Nanobody edits against a Paracoccus OB-fold protein

The surface covered by the binder is a patch of strands and loops on an OB-fold nucleic acid binding domain-containing protein from Paracoccus. The binder is a nanobody of 121 residues. All structures and binding outcomes here come from computer prediction, not from measurement.

Target: MLYCPLPGRRRHPLHAPADTGAGDWSGFEDELTSLDATITDLALSGRNPSLQVRARDGLNWTIELVSRDRMLSAGLTERLAAPGDAVSVTGRLSRNTSDTHIKALRLTIAGRAFELFPEELAEG

Starting nanobody: QVQLQESGGGLEQPGGSLRLSCATSGVDLRIRFMGWYRQAPGKQRELVATFIGEGNIYYADFVEGRFTISRDNAKNTVYLQMNGLRPEDTAVYYCHALAVDSPRKENLHYWGQGTQVTVSS

Folding the sequences together gives this model.
Amino acid sequence: MLYCPLPGRRRHPLHAPADTGAGDWSGFEDELTSLDATITDLALSGRNPSLQVRARDGLNWTIELVSRDRMLSAGLTERLAAPGDAVSVTGRLSRNTSDTHIKALRLTIAGRAFELFPEELAEG
Amino acid sequence: QVQLQESGGGLEQPGGSLRLSCATSGVDLRIRFMGWYRQAPGKQRELVATFIGEGNIYYADFVEGRFTISRDNAKNTVYLQMNGLRPEDTAVYYCHALAVDSPRKENLHYWGQGTQVTVSS
């Protein structure tokens, strides 16, 4: 048994590290959605890179990004983004509709485009 | 395709009331957002109120409890009840939906033509 939880008998941490896989699309819709926004806060370092943005329509969104390694491969660095920058994102919405949360496939910051998951935009 | 048609705008006195209606057609798919925006002359369009998914509702801070969004799914109609109207509420009010476009497999933004609300003293 890989993990067979027995009530009251576990001897290991109940949580895993907060590091999430960049390609985990479970919990996200299959459909693509695009929105335009302005950056209000950034969390680009650490385990769960994200942007907080205010969409031009007034709603606040969390844009989930990718691992630091994938961000660097796409050319997205901390120096290319700041609060007040315009951002456009194409991604998949969280299936939890009370959660204004989009996982980015592609984004444009201050006119510069970043392809975070070019493989996911291919159509067969 | 989604088609949106607003009605119910008009001229009112401060403190008055209006009820806006938005009839939807061609929408039998997943609607993620459905609600109301407004645009005053010389200003950017701003969100007033919207349904988010099945039951969550967002109101902009400037609404201050004066407006109520509701819907009648049998009539495919969404409403904005506007009470306590003020001159600064003067704007074109637009119905909006974020809904699946099945041919593109995308959520797209859909807009009505707008209905004018004018509040004067």

Numbering runs sequentially along each chain and follows no antibody scheme. Edits are always in the binder, and each design is compared with the reference, the best design so far.

1. P103G and K105R both fall in CDR3. The starting nanobody has no reliable pose, so the old residues have no contacts to describe. Together the edits are predicted to boost binding, and this design becomes the reference. R105 forms a backbone-to-backbone hydrogen bond with target L32, while G103 makes no lasting contact. Replacing a rigid proline with glycine may let the loop reach the target, though neither edit is tested alone.

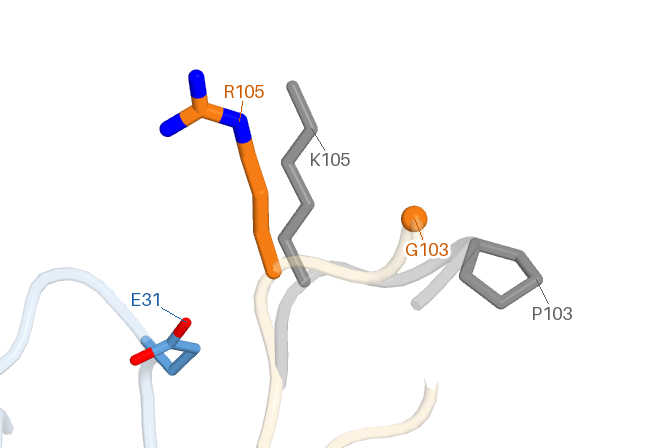
K105R and P103G near target E31, with old side chains gray, new ones orange and target residues blue. Dashes in these pictures mark polar contacts in a single prediction; the discussion ignores those that don't recur across predictions.

2. N56R replaces a CDR2 asparagine resting against target S98, and R105K restores the lysine at the position bonded to target L32. The pair is predicted to boost binding, and both edits enter the reference. R56 hydrogen-bonds to the backbone of target S98, and K105 keeps its backbone bond, which evidently tolerates either side chain. Binder R32 gains a hydrogen bond to the backbone of target D99, and binder I52 now meets target L59. A firmer hold on the target loop around S98 is a plausible reason.

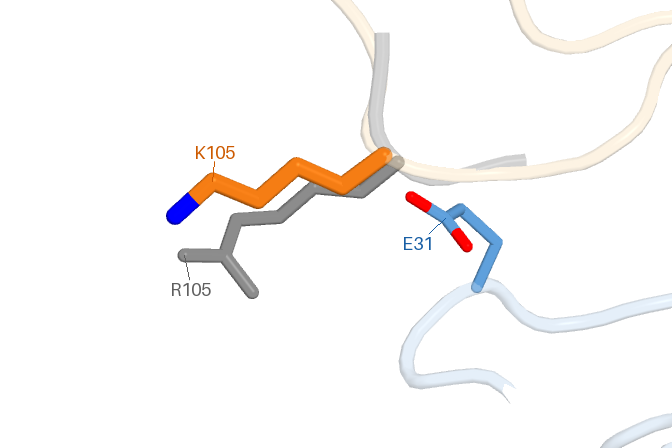
R105K near target E31.

3. I52V shortens a CDR2 side chain lying against target L59 and T100, while L98Y enlarges a CDR3 side chain lying against target T33. This design is predicted to diminish binding sharply, and no reliable pose remains. Lost hydrophobic contact at 52, crowding at 98, or both could be responsible.

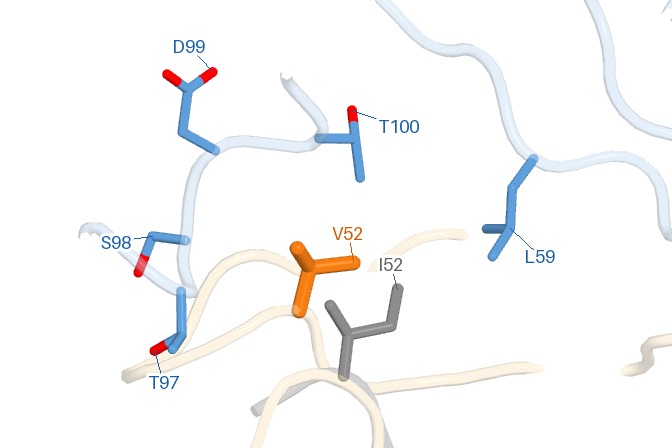
I52V with target L59, T97, S98, D99 and T100.

4. L98D puts an acid in place of the leucine beside target T33. On its own, it is predicted to diminish binding greatly, and the nanobody finds no settled placement. Aspartate probably pays a price for shedding water in a spot that suits a nonpolar group.

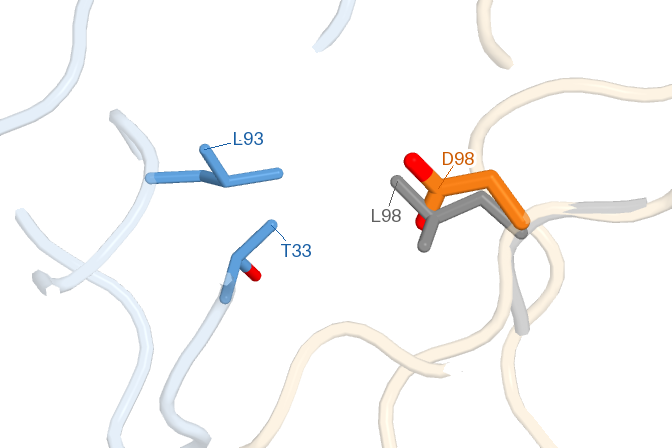
L98D overlaid on the reference pose, with target T33 and L93.

5. F33N exchanges a CDR1 phenylalanine, packed against target L59 and W61, for a small polar residue. The edit is predicted to boost binding greatly and joins the reference. N33 only grazes those two residues, but contacts appear elsewhere. In the framework, Y37 hydrogen-bonds to the backbone of target D57 and L47 rests on target G58, while in CDR2, E54 makes a backbone hydrogen bond with target T97. The ring may have been propping the surfaces apart, so that removing it lets the nanobody sit closer.

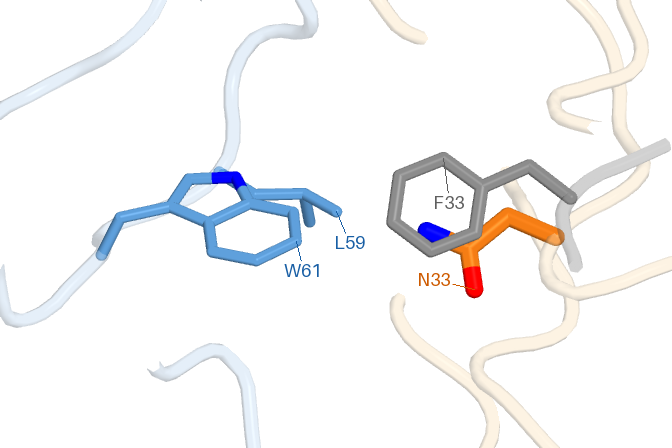
F33N with target L59 and W61.

6. N33M lengthens the residue that grazes target L59 and W61, and E106M replaces a CDR3 glutamate in faint contact with target E31 and L32. The combination is predicted to diminish binding. M33 packs against target L59, M106 stays peripheral, and binder R32 gains a bond to the backbone of target T97. However, binder L47 and T50 lose their contacts with target G58 and L59, respectively, and binder Y37 shifts its bond from the backbone of target D57 to the side chain. Bulk at 33 may again disturb the seating, although E106M could contribute.

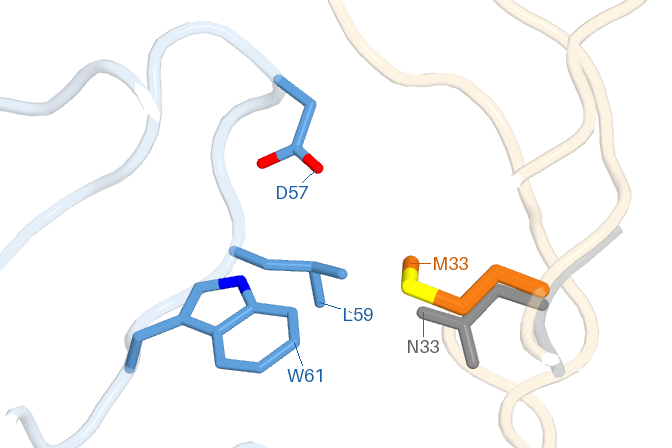
N33M with target D57, L59 and W61.

7. I52S makes a small polar residue of the isoleucine now touching target L59 and S98. R56N removes the arginine bonded to the backbone of target S98. These edits are predicted to diminish binding severely, leaving no dependable pose. An earlier reference docked with N56, so suspicion leans toward the loss of nonpolar surface at 52.

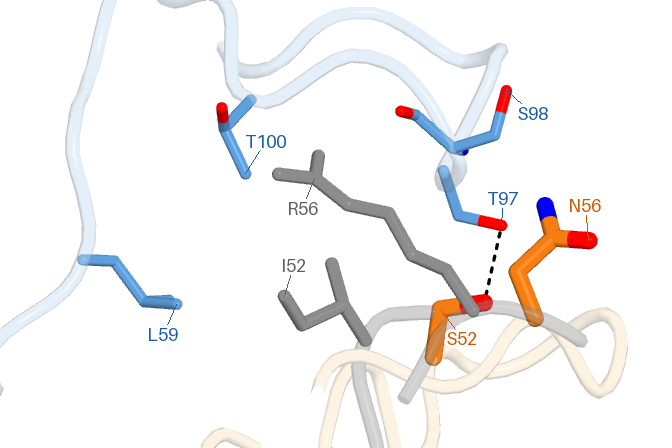
I52S and R56N with target L59, T97, S98 and T100.

8. R30N removes a CDR1 arginine that forms salt bridges with target E29 and E31, and E106W places a large ring where glutamate skims target E31 and L32. The design is predicted to diminish binding steeply, with no clear placement on the target. Neutral asparagine cannot replace the charge pairing, and tryptophan may also be too large for its spot.

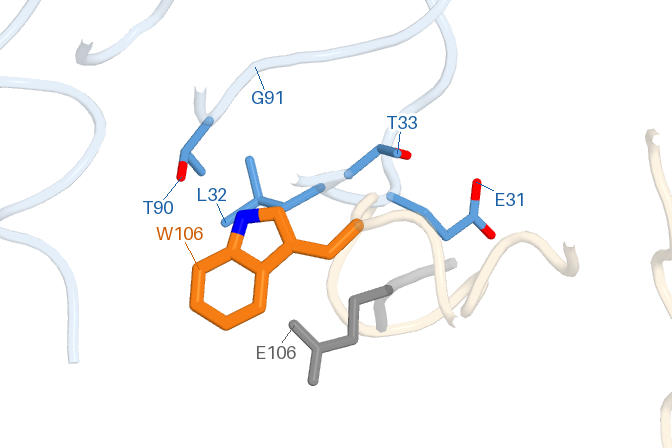
E106W overlaid on the reference pose, with target E31, L32, T33, T90 and G91.

9. T50W and R56F bring aromatic rings into CDR2, where threonine packs against target L59 and arginine bonds to the backbone of target S98. Jointly they are predicted to diminish binding by a wide margin, and the pose becomes uncertain. Tryptophan may crowd target L59, and the phenylalanine side chain cannot donate a hydrogen bond.

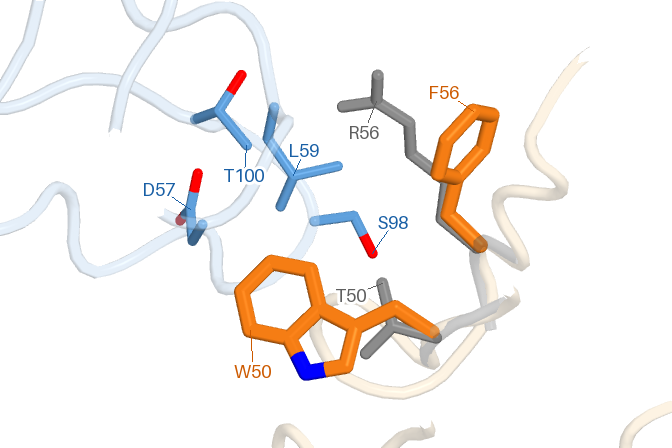
R56F and T50W overlaid on the reference pose, with target D57, L59, S98 and T100.

10. K105R alters the residue whose backbone bonds to target L32, and E106P alters its neighbor, which lightly touches target E31 and L32. The two are predicted to diminish binding markedly. The backbone bond disappears, with R105 only brushing target E31 and P106 only brushing target L32. Since arginine supports that bond in design 1, the likelier cause is proline, which restricts the shape of the backbone.

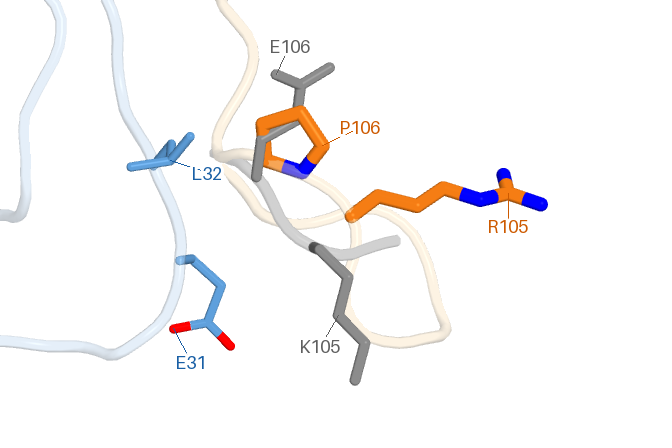
E106P and K105R with target E31 and L32.

11. L98Y is now made alone, on a reference whose leucine has only slight contact with target T33 and L93. It is predicted to diminish binding heavily, and no trustworthy pose emerges. This edit may therefore have been enough to account for design 3. With both tyrosine and aspartate faring poorly, the position seems to need leucine's size and nonpolar character, perhaps to support CDR3 itself.

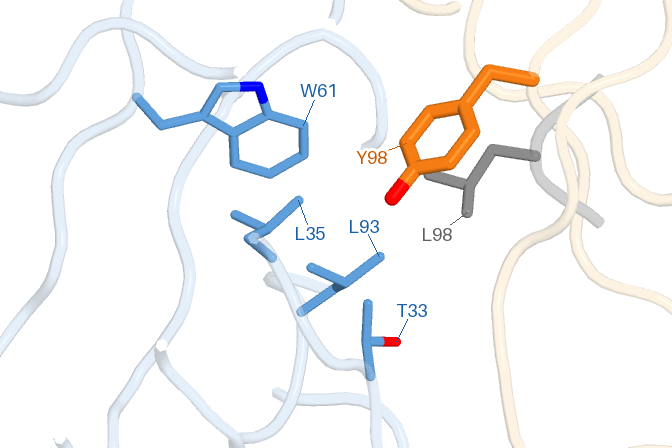
L98Y with target T33, L35, W61 and L93.

12. R32Q changes a CDR1 arginine that forms a salt bridge with target E29, lies against target L93 and T97, and hydrogen-bonds to the backbone of target S94, N96 and D99. This single edit is predicted to diminish binding drastically, and the model can no longer place the nanobody with confidence. Glutamine is shorter and uncharged, so it probably cannot pair with the acid or engage the surrounding backbone oxygens as arginine does.

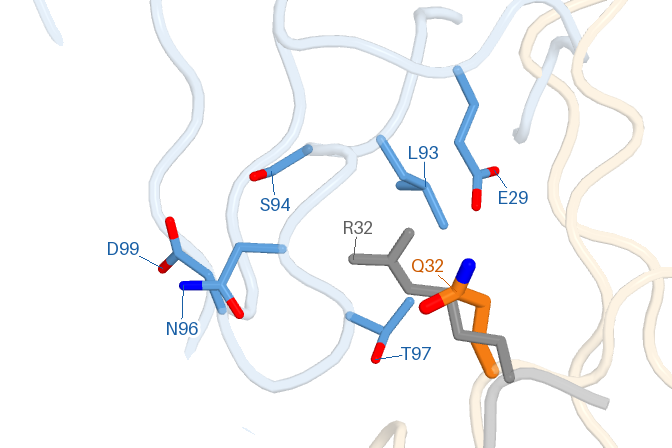
R32Q overlaid on the reference pose, with target E29, L93, S94, N96, T97 and D99.

13. N33M lengthens the side chain near target L59 and W61, this time with G53R at a CDR2 glycine that skims target T97 and S98. The pairing is predicted to diminish binding strongly. M33 makes only faint contact. R53 forms a salt bridge with target E29, bonds to the backbone of target S94 and D99, and rests on target T97. Meanwhile, binder R30 loses target E29, and binder R32 loses target L93 and S94. The added arginine appears to compete for an occupied site, though the methionine may share the blame.

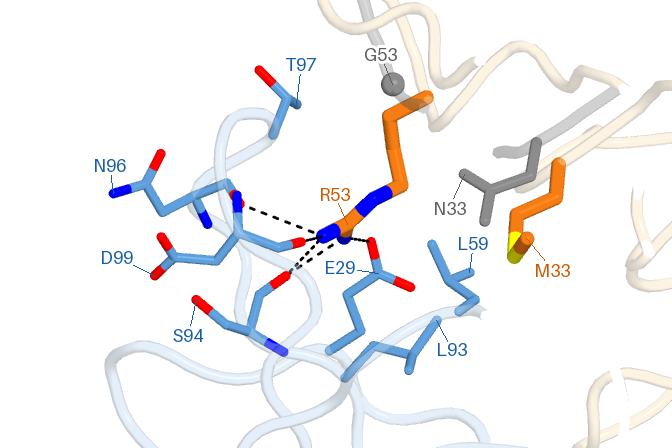
G53R and N33M with target E29, L59, L93, S94, N96, T97 and D99.

14. G53H adds a ring at the glycine near target T97 and S98, and Y58F removes the hydroxyl from a CDR2 tyrosine packed against target L59. The design is predicted to diminish binding substantially and has no well-defined pose. Phenylalanine keeps the aromatic surface, so a lack of room at 53 is the more natural guess, but the edits are not separated.

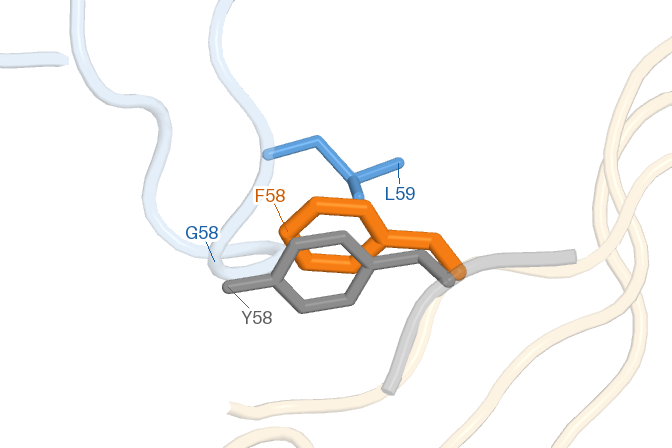
Y58F overlaid on the reference pose, with target G58 and L59.

15. Y58R puts a positive charge in place of the ring on target L59, and V100A trims a CDR3 valine that lies against target E31. Together they are predicted to diminish binding greatly. The nanobody takes a different pose, with R58 contacting target T97 and forming a salt bridge with target E29, and A100 against target L59. Weakening the original packing while offering the acidic patch another arginine may favor this poorer arrangement.

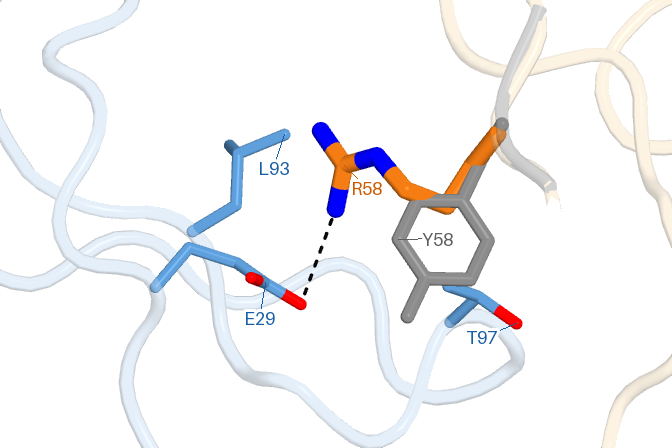
Y58R with target E29, L93 and T97, with the reference binder overlaid on this design's pose.

The best design overall is design 5, which carries F33N, N56R and P103G. It has a confidently modelled interface and is predicted to boost binding greatly over the starting nanobody.

Final nanobody: QVQLQESGGGLEQPGGSLRLSCATSGVDLRIRNMGWYRQAPGKQRELVATFIGEGRIYYADFVEGRFTISRDNAKNTVYLQMNGLRPEDTAVYYCHALAVDSGRKENLHYWGQGTQVTVSS

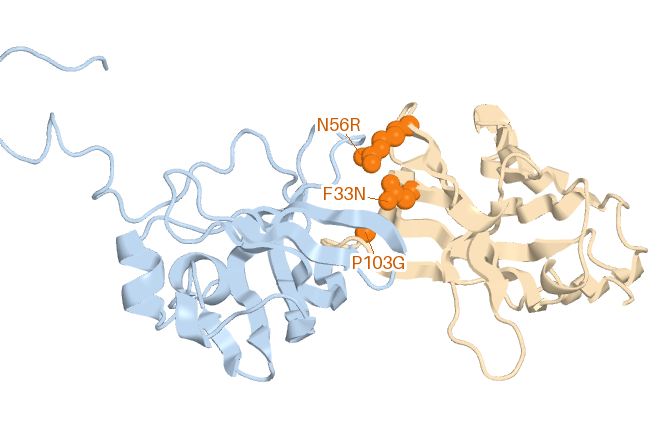
The final complex, with the target pale blue, the binder pale orange and side chains that differ from the start as orange spheres.

Against this target, the predictions favor arginines at binder positions 30 and 32, facing the acidic patch of target E29 and E31. The evidence is clearest for R32, which also reaches into the backbone of the target loop from S94 to D99. Binder E54 and R56 hold that loop through hydrogen bonds at target T97 and S98.

Around target L59, the favored surface is the largely nonpolar one formed by binder L47, T50, I52 and Y58, with Y37 bonded to target D57 and a small asparagine at 33. In CDR3, the predictions favor keeping leucine at 98, valine at 100 against target E31, and a backbone that lets K105 and N107 pair with target L32. Binder N107 also bonds to target E29 and T33, and binder H109 to the backbone of target S34, though neither is tested by an edit.

The clearest things to avoid are phenylalanine at 33, tyrosine or aspartate at 98, and glutamine in place of R32. Paired edits also argue, less firmly, against bulk at 50 or 53, a smaller residue at 52, proline at 106, and extra arginines that compete for target E29.